Sequence edits at the interface of a minibinder with a radical SAM protein

The target was a radical SAM core domain-containing protein from a Verrucomicrobiota bacterium, possibly a single domain of it, with the sequence: MRQSRARAHIENVIYKLRAGIPSLTLRTTFIVGFPGETDAEFANLLEFIRRTRFERLGIFKYSQEGGSRAAKMPGQISAKIKNARYRAAMSVQQQIAHEITREKVGTELKLLVDQPHIARSEGDAPDVDAGVVLSKAAPVGQFIWRRITGSRGYDLLA

The starting design was a minibinder of 66 residues: SDFELEYTGPDGRRAPLREAPGIPAAVADAELRRLFRALRPESRAPFPELVAEDPDGNEITIRPRN

Structure prediction before any mutation:
């Protein structure tokens, strides 16, 4: 109940921020496998990630430290479960990153040219800037605006 | 409230939240403060720090207060 209410409120904050700031990038981190974390709580975390669609997300496995208050908590989570939860959360985020990339098709993006046919978008891609393959060569080291014409995996075509 | 709000410009200069680009002053001041007062930390794991960044590099950091 408390977690659901907090997430509902933060979702509304995120909605307001996205409405007020065009091309907003949201980034955050989550710890998985914190002592006492249940399957239901983890499933709710995945759904929150899916609904929020963070542009950048880090997932960390809880690491038990001797003498810490958390290390003495009941409900310690096995390494096997922490690894499974890490992989599941990363898989969800990779799918979101892929969807966000595909949504760029048909838009114009500001690109930094790395090589005559290779550019990067600024800061919109999860964890790493999206790669952009340019059909026409562009001046290395310059910012340009190009319409995105397609996608291939995590890369965009322009 | 349960959360701290921090606004940082692209040059590292701090400013009040109501001066953040792209947020109407009435919305940022009244509705955001109301929503943040209603937030509660997650019960077990630390509530994550959230960062919202615009294309110009302005950031709003939402950090739980403990």
């Amino acid at each position: 109940m408390r977690q659901s209410r907090a997430r509902a409120h933060i979702e509304n904050v995120i909605y307001k921020l996205r409405a007020g700031i065009p091309s907003l990038t949201l980034r955050t981190t989550f710890i998985v496998g914190f002592p006492g974390e249940t399957d239901a709580e983890f499933a709710n975390l995945l759904e929150f990630i899916r609904r929020t669609r963070f542009e950048r997300l880090g997932i960390f496995k809880y690491s038990q430290e001797g003498g810490s208050r958390a290390a003495k908590m009941p409900g310690q989570i096995s390494a096997k479960i922490k690894n499974a939860r890490y992989r599941a959360a990363m898989s969800v985020q990779q799918q979101i990153a892929h969807e966000i990339t595909r949504e760029k098709v048909g838009t114009e993006l500001k690109l930094l040219v790395d090589q005559p046919h290779i550019a990067r978008s600024e800061g919109d891609a999860p964890d790493v800037d999206a790669g952009v393959v340019l059909s026409k060569a562009a001046p290395v080291g310059q910012f340009i605006w190009r319409r995105i014409t397609g996608s291939r995996g995590y890369d965009l075509l322009a | 409230s349960d959360f701290e709000l921090e606004y940082t410009g692209p040059d590292g200069r701090r400013a009040p939240l109501r001066e953040a680009p792209g947020i109407p002053a009435a919305v940022a001041d009244a509705e955001l403060r109301r929503l943040f007062r209603a937030l509660r930390p997650e019960s077990r794991a630390p509530f994550p720090e959230l960062v919202a960044e615009d294309p110009d590099g302005n950031e709003i950091t939402i950090r739980p207060r403990n």

The site comprised a target helix bearing I10, V13 and L17, a strand running from T25 to I31, and a second helix bearing F48, with adjoining loops. In the starting model, the binder's helix lay against target I10 and V13, and its third strand paired with the target strand. All structures were computed rather than measured, and each effect on binding was a prediction drawn from the modelled interface.

1. For P48->G with A52->L, the prediction was improved binding to the target. Binder A52 had touched only target L24, whereas leucine also reached L17 and L26, plausibly filling a hydrophobic space between helix and strand. Glycine gave up the proline's contact with target F30. The pose shifted, bringing binder L39 against target F48 and parting binder L50 from target F54. Neither edit could be credited alone, and both were carried forward.

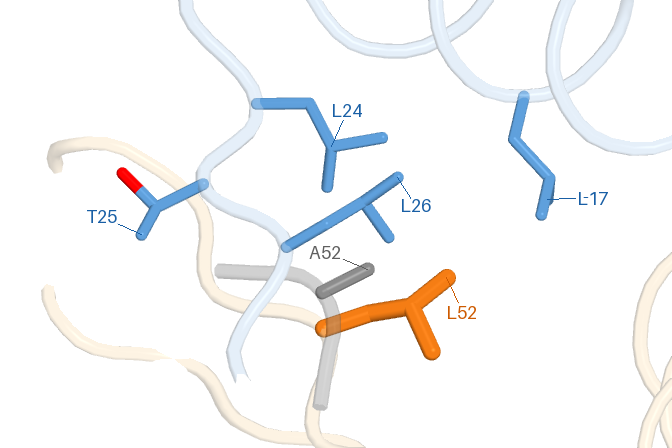
Binder edit A52->L beside target L17, L24, T25 and L26, with the old side chain in gray, the new in orange and target residues in blue. In every panel, a dashed line is a polar contact in that particular model; the text follows the consensus of the predictions, so the two can differ.

2. In comparison to the best design so far, the mutant carrying L39->M and F47->M showed a large gain in predicted affinity. In the binder's helix, L39 had rested on target F48, while methionine also reached I10, I14 and F54. In the following loop, M47 kept the contact with target F30 and added T28. New backbone hydrogen bonds joined binder P46 to target I31 and binder G48 to target T28 and T29. Flexible, unbranched side chains may have let both segments settle closer. Both edits were retained.

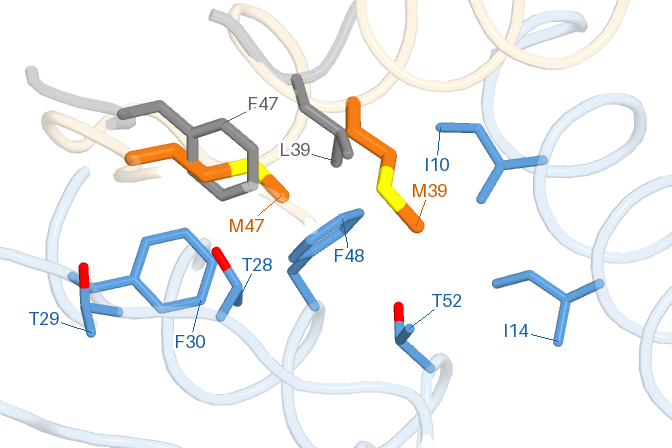
Binder edits L39->M and F47->M among target I10, I14, T28, F30 and F48.

3. What the E42->P, G48->T mutant did to predicted binding was reduce it. Binder E42, late in the helix, had formed a salt bridge and a backbone hydrogen bond with target R7 and touched A6, I10 and F48; proline kept only I10 and F48. Binder T48 preserved the backbone pairing with target T29 but lost the bond to T28. Either loss could have mattered, and the pair was discarded.

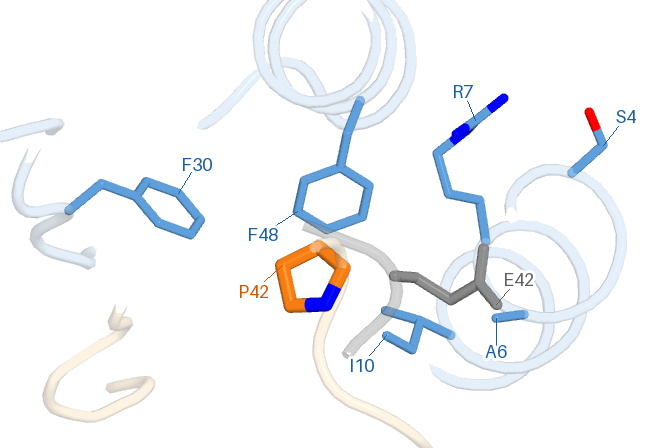
Binder edit E42->P with target A6, R7, I10 and F48.

4. E31->D left predicted binding about as it was. The shorter acid, in the binder's helix, exchanged a contact with target V13 for a salt bridge to target K16. The two interactions may have been of similar, perhaps small, value. The edit was not kept.

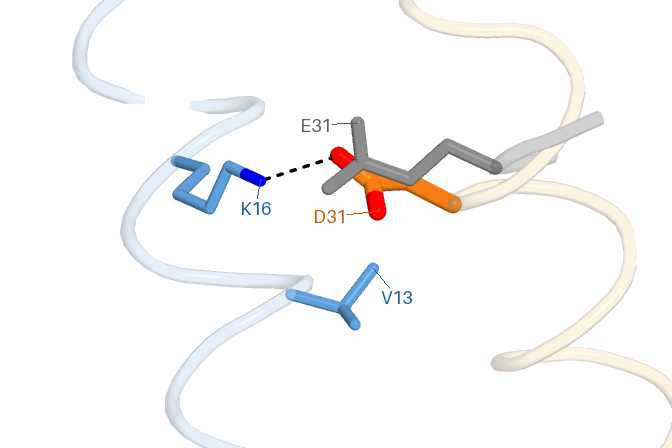
Binder edit E31->D beside target V13 and K16.

5. The prediction for M39->R with E49->K was greatly impaired binding. Arginine abandoned the methionine's cluster of target I10, I14, F48 and F54 and touched only A6. Binder K49 kept the glutamate's backbone hydrogen bond to target T28. The cost of burying a charge among hydrocarbon side chains was therefore the likelier cause, although the charge reversal in the loop could have contributed. Neither edit was adopted.

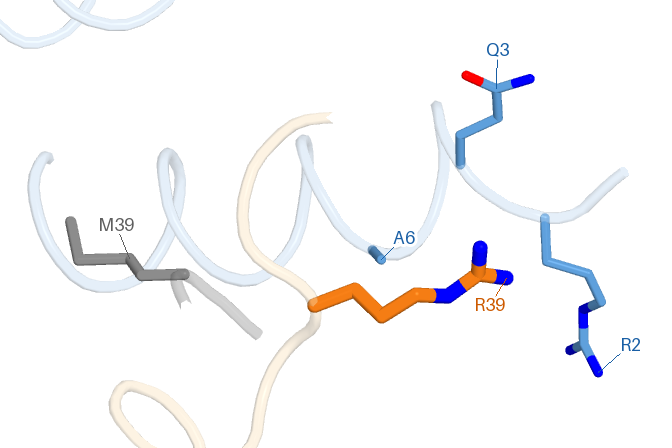
Binder edit M39->R near target R2, Q3 and A6, with the old binder laid onto the new pose.

6. Against the best design so far, the binder carrying S43->R showed a loss of computed affinity. Serine, at the end of the binder's helix, had sat against target F30 and F48. Arginine found no lasting partner, and binder G48 lost its hydrogen bond to target T28. The space beside the aromatic rings seemed ill suited to a long, charged side chain, and the edit was dropped.

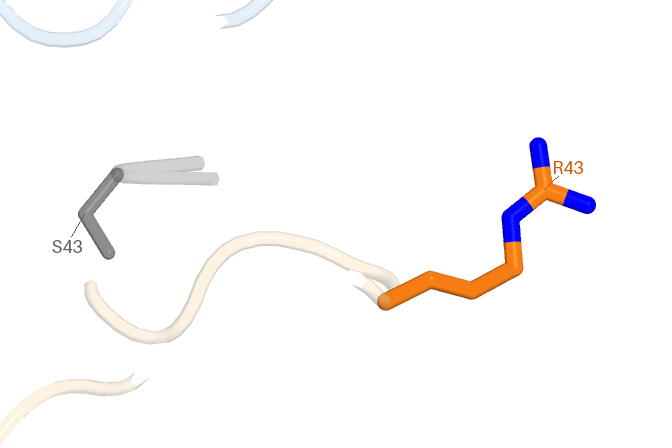
Binder edit S43->R, with the old binder laid onto the new pose and no target residue near enough to draw.

7. The effect of the S43->A mutant on predicted binding was to improve it. Alanine kept the serine's contacts with target F30 and F48 and added a backbone hydrogen bond to target N44. A methyl group probably suited these rings better than a hydroxyl did, and alanine also favors helical structure. This mutant became the best design so far.

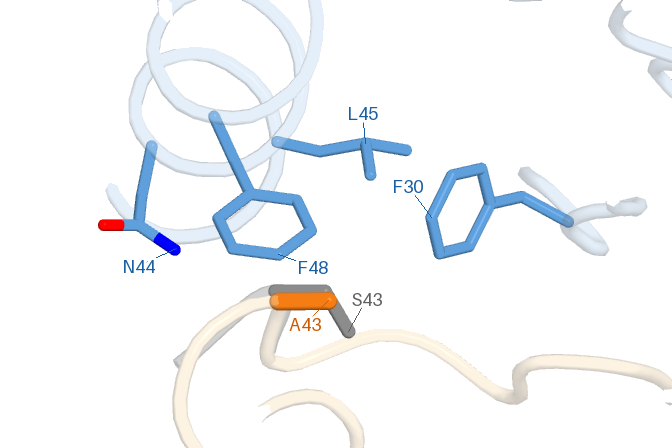
Binder edit S43->A among target F30, N44, L45 and F48.

8. What L35->R and E53->L did to predicted binding was weaken it severely. Binder L35 had lain against target I10 and V13, while binder E53 had paired with the backbone of target T25 and formed a salt bridge with R27. The mutant could not be placed reliably, so its contacts were unknown. Adding charge to a hydrophobic face and removing a salt bridge were both plausible causes. Both edits were rejected.

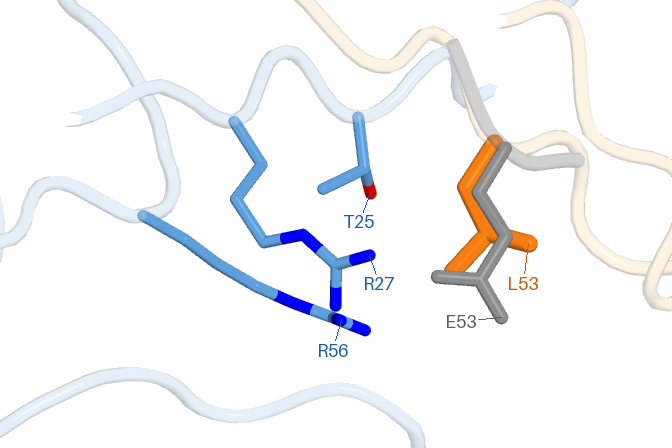
Binder edit E53->L with target T25, R27 and R56.

9. Modelling of L5->V with I60->V indicated essentially unaltered binding. These positions, in the binder's first and fourth strands, made no persistent contact with the target before or after shortening. Binder A26 came to touch target G20 and I21, without evident benefit, and the edits were left behind.

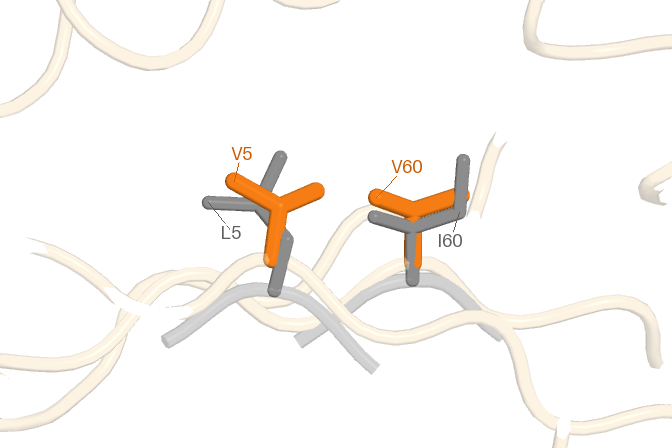
Binder edits L5->V and I60->V, with no target residue near enough to draw.

10. Compared with the best design so far, the mutant carrying A38->R and G48->P showed a large loss of predicted affinity. Binder A38 had touched target I10, whereas arginine lay against H9 and hydrogen-bonded to it. The restored proline regained target F30 but lost the backbone bond to T29, consistent with its lack of an amide hydrogen. The pose shifted, separating binder L35 from target I10 and binder M39 from target F48. A new salt bridge from binder R44 to target E41 apparently did not compensate, and neither edit was kept.

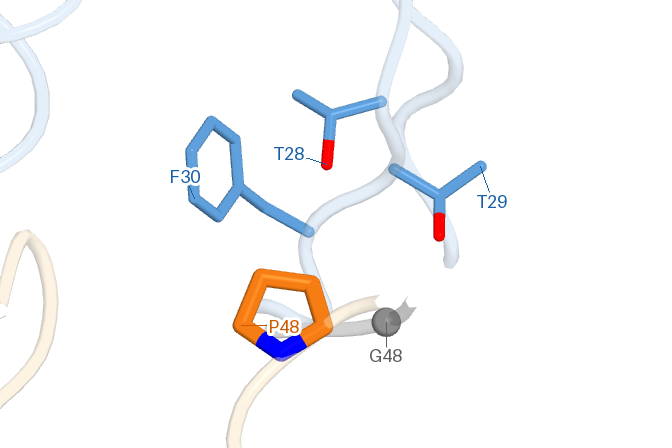
Binder edit G48->P beside target T28, T29 and F30.

11. What the M39->L mutant did to modelled binding was reduce it. Leucine held target I10 and F48 but no longer reached I14 or F54. The bond from binder A43 to target N44 and the contact of binder R44 with target E41 also disappeared. This reversion isolated a contribution from methionine and suggested that reach mattered as well as hydrophobicity. Methionine stayed.

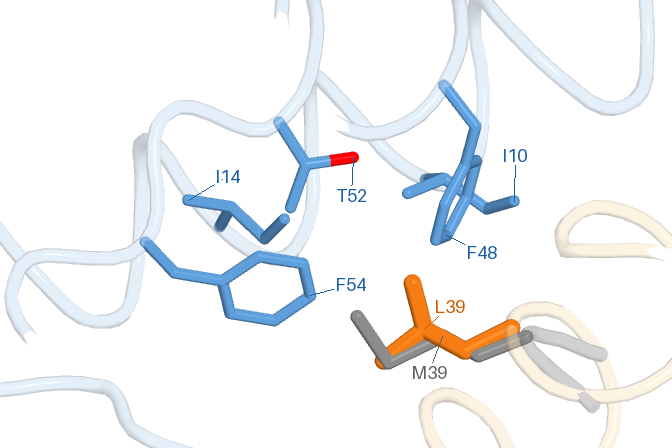
Binder edit M39->L among target I10, I14, F48, T52 and F54.

12. A43->K was predicted to weaken binding greatly. Lysine lost the alanine's contacts with target F30, F48 and N44, and neighboring binder E42 lost target A6 and its salt bridge to R7. As with arginine here, a long cation probably could not fit and disturbed the end of the helix. Alanine was retained.

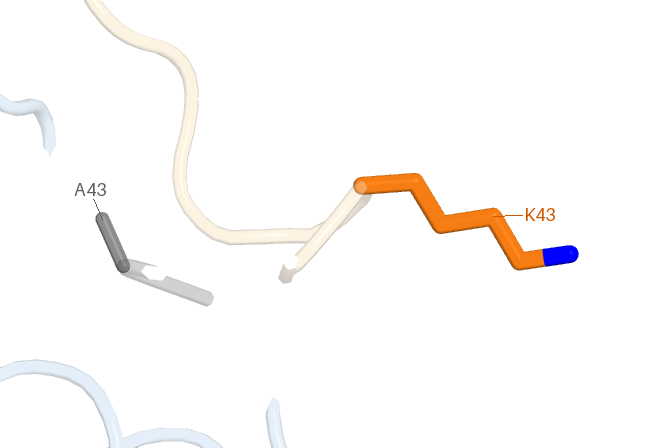
Binder edit A43->K, with the old binder laid onto the new pose and no target residue within drawing range.

13. For E42->Q with R44->L, the computed result was impaired binding. Glutamine still contacted target I10, F48 and N44, but lost the glutamate's interactions with S4, A6 and R7, including the salt bridge. In the binder's loop, L44 touched target E41 and N44 as arginine had. This pointed toward the missing negative charge, although the edits were not separated. Both were set aside.

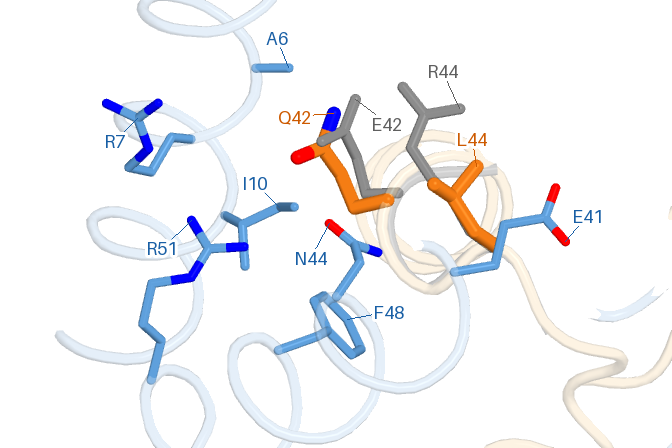
Binder edits E42->Q and R44->L with target A6, R7, I10, E41, N44 and F48.

14. Relative to the best design so far, the binder carrying E31->S and P55->K showed no appreciable change in predicted affinity. Serine lost the glutamate's contact with target V13, and lysine only grazed target P22 and S23, where the loop proline had rested on S23. Both original contacts thus appeared peripheral. The edits were not carried forward.

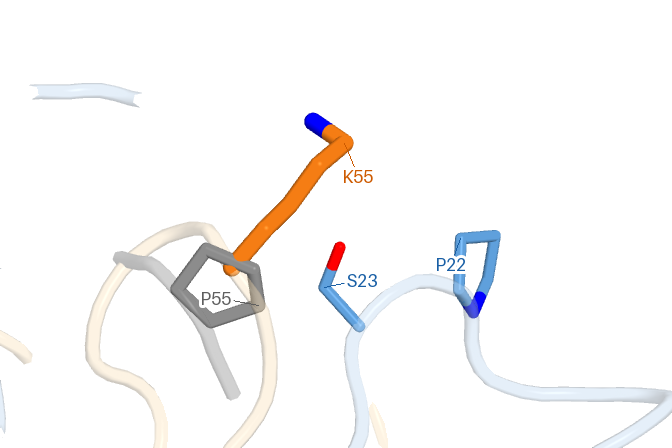
Binder edit P55->K beside target P22 and S23.

15. The effect of the I23->V, E53->P mutant was to reduce predicted binding sharply. Binder I23, in a loop, had touched target I21, and binder E53 had engaged target T25 and R27. No dependable arrangement of the complex emerged, so new contacts could not explain the result. Proline would be expected to disrupt strand pairing as well as remove the salt bridge, but a role for valine was not excluded. The pair was discarded.

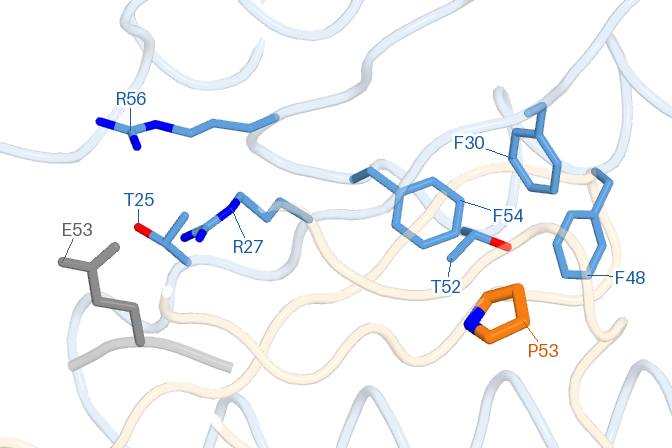
Binder edit E53->P with target residues including T25, R27 and R56, the mutant laid onto the earlier design's pose.

16. What A43->P and V51->L did to computed binding was weaken it greatly. Binder L51 kept the valine's backbone pairing and packing with target R27. Proline, by contrast, lost the alanine's hold on target F30, F48 and N44, while binder E42 left its salt bridge with target R7 and approached the like charge of target E41. Distortion of the helix end was the likelier explanation, and neither edit was kept.

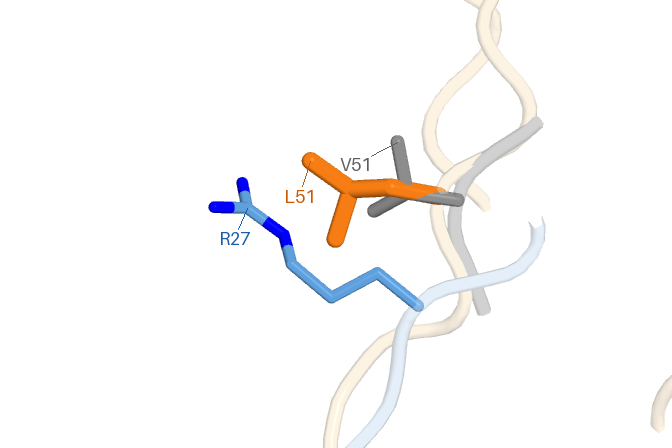
Binder edit V51->L beside target R27.

The best design overall was mutant 7, which carried L39->M, S43->A, F47->M, P48->G and A52->L. Its interface was modelled with confidence, and it was predicted to bind far better than the starting design. Its sequence was: SDFELEYTGPDGRRAPLREAPGIPAAVADAELRRLFRAMRPEARAPMGELVLEDPDGNEITIRPRN

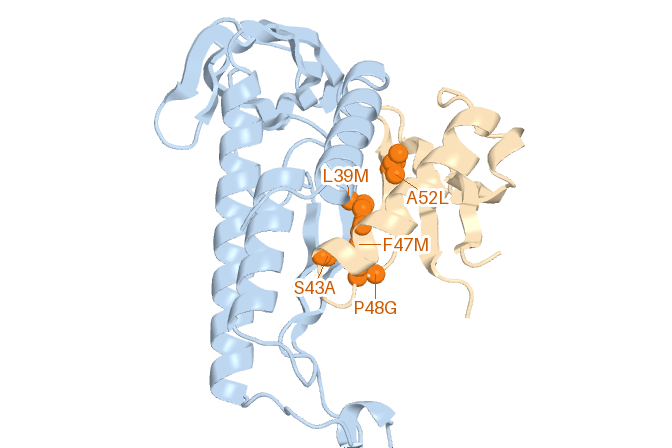
The whole final complex, with the target in pale blue, the binder in pale orange and side chains that differ from the start as orange spheres.

Taken together, the predictions favored a binder that combined a closely fitted hydrophobic helix face with backbone pairing along the target strand. The clearest preferences, each supported by single edits, were methionine at binder position 39, reaching target I10, I14, F48 and F54, and a small, nonpolar alanine at 43, against target F30 and F48. Paired edits gave less direct support to leucine at binder positions 35 and 52, alanine at 38, methionine at 47, glycine at 48, and glutamates at 42 and 53 opposite target R7 and R27, respectively. Binder positions 5, 31, 55 and 60 tolerated the edits tried. The predictions disfavored long, positively charged side chains on the helix face and, in combination with other edits, the loss of either glutamate or a proline at binder position 42, 43, 48 or 53.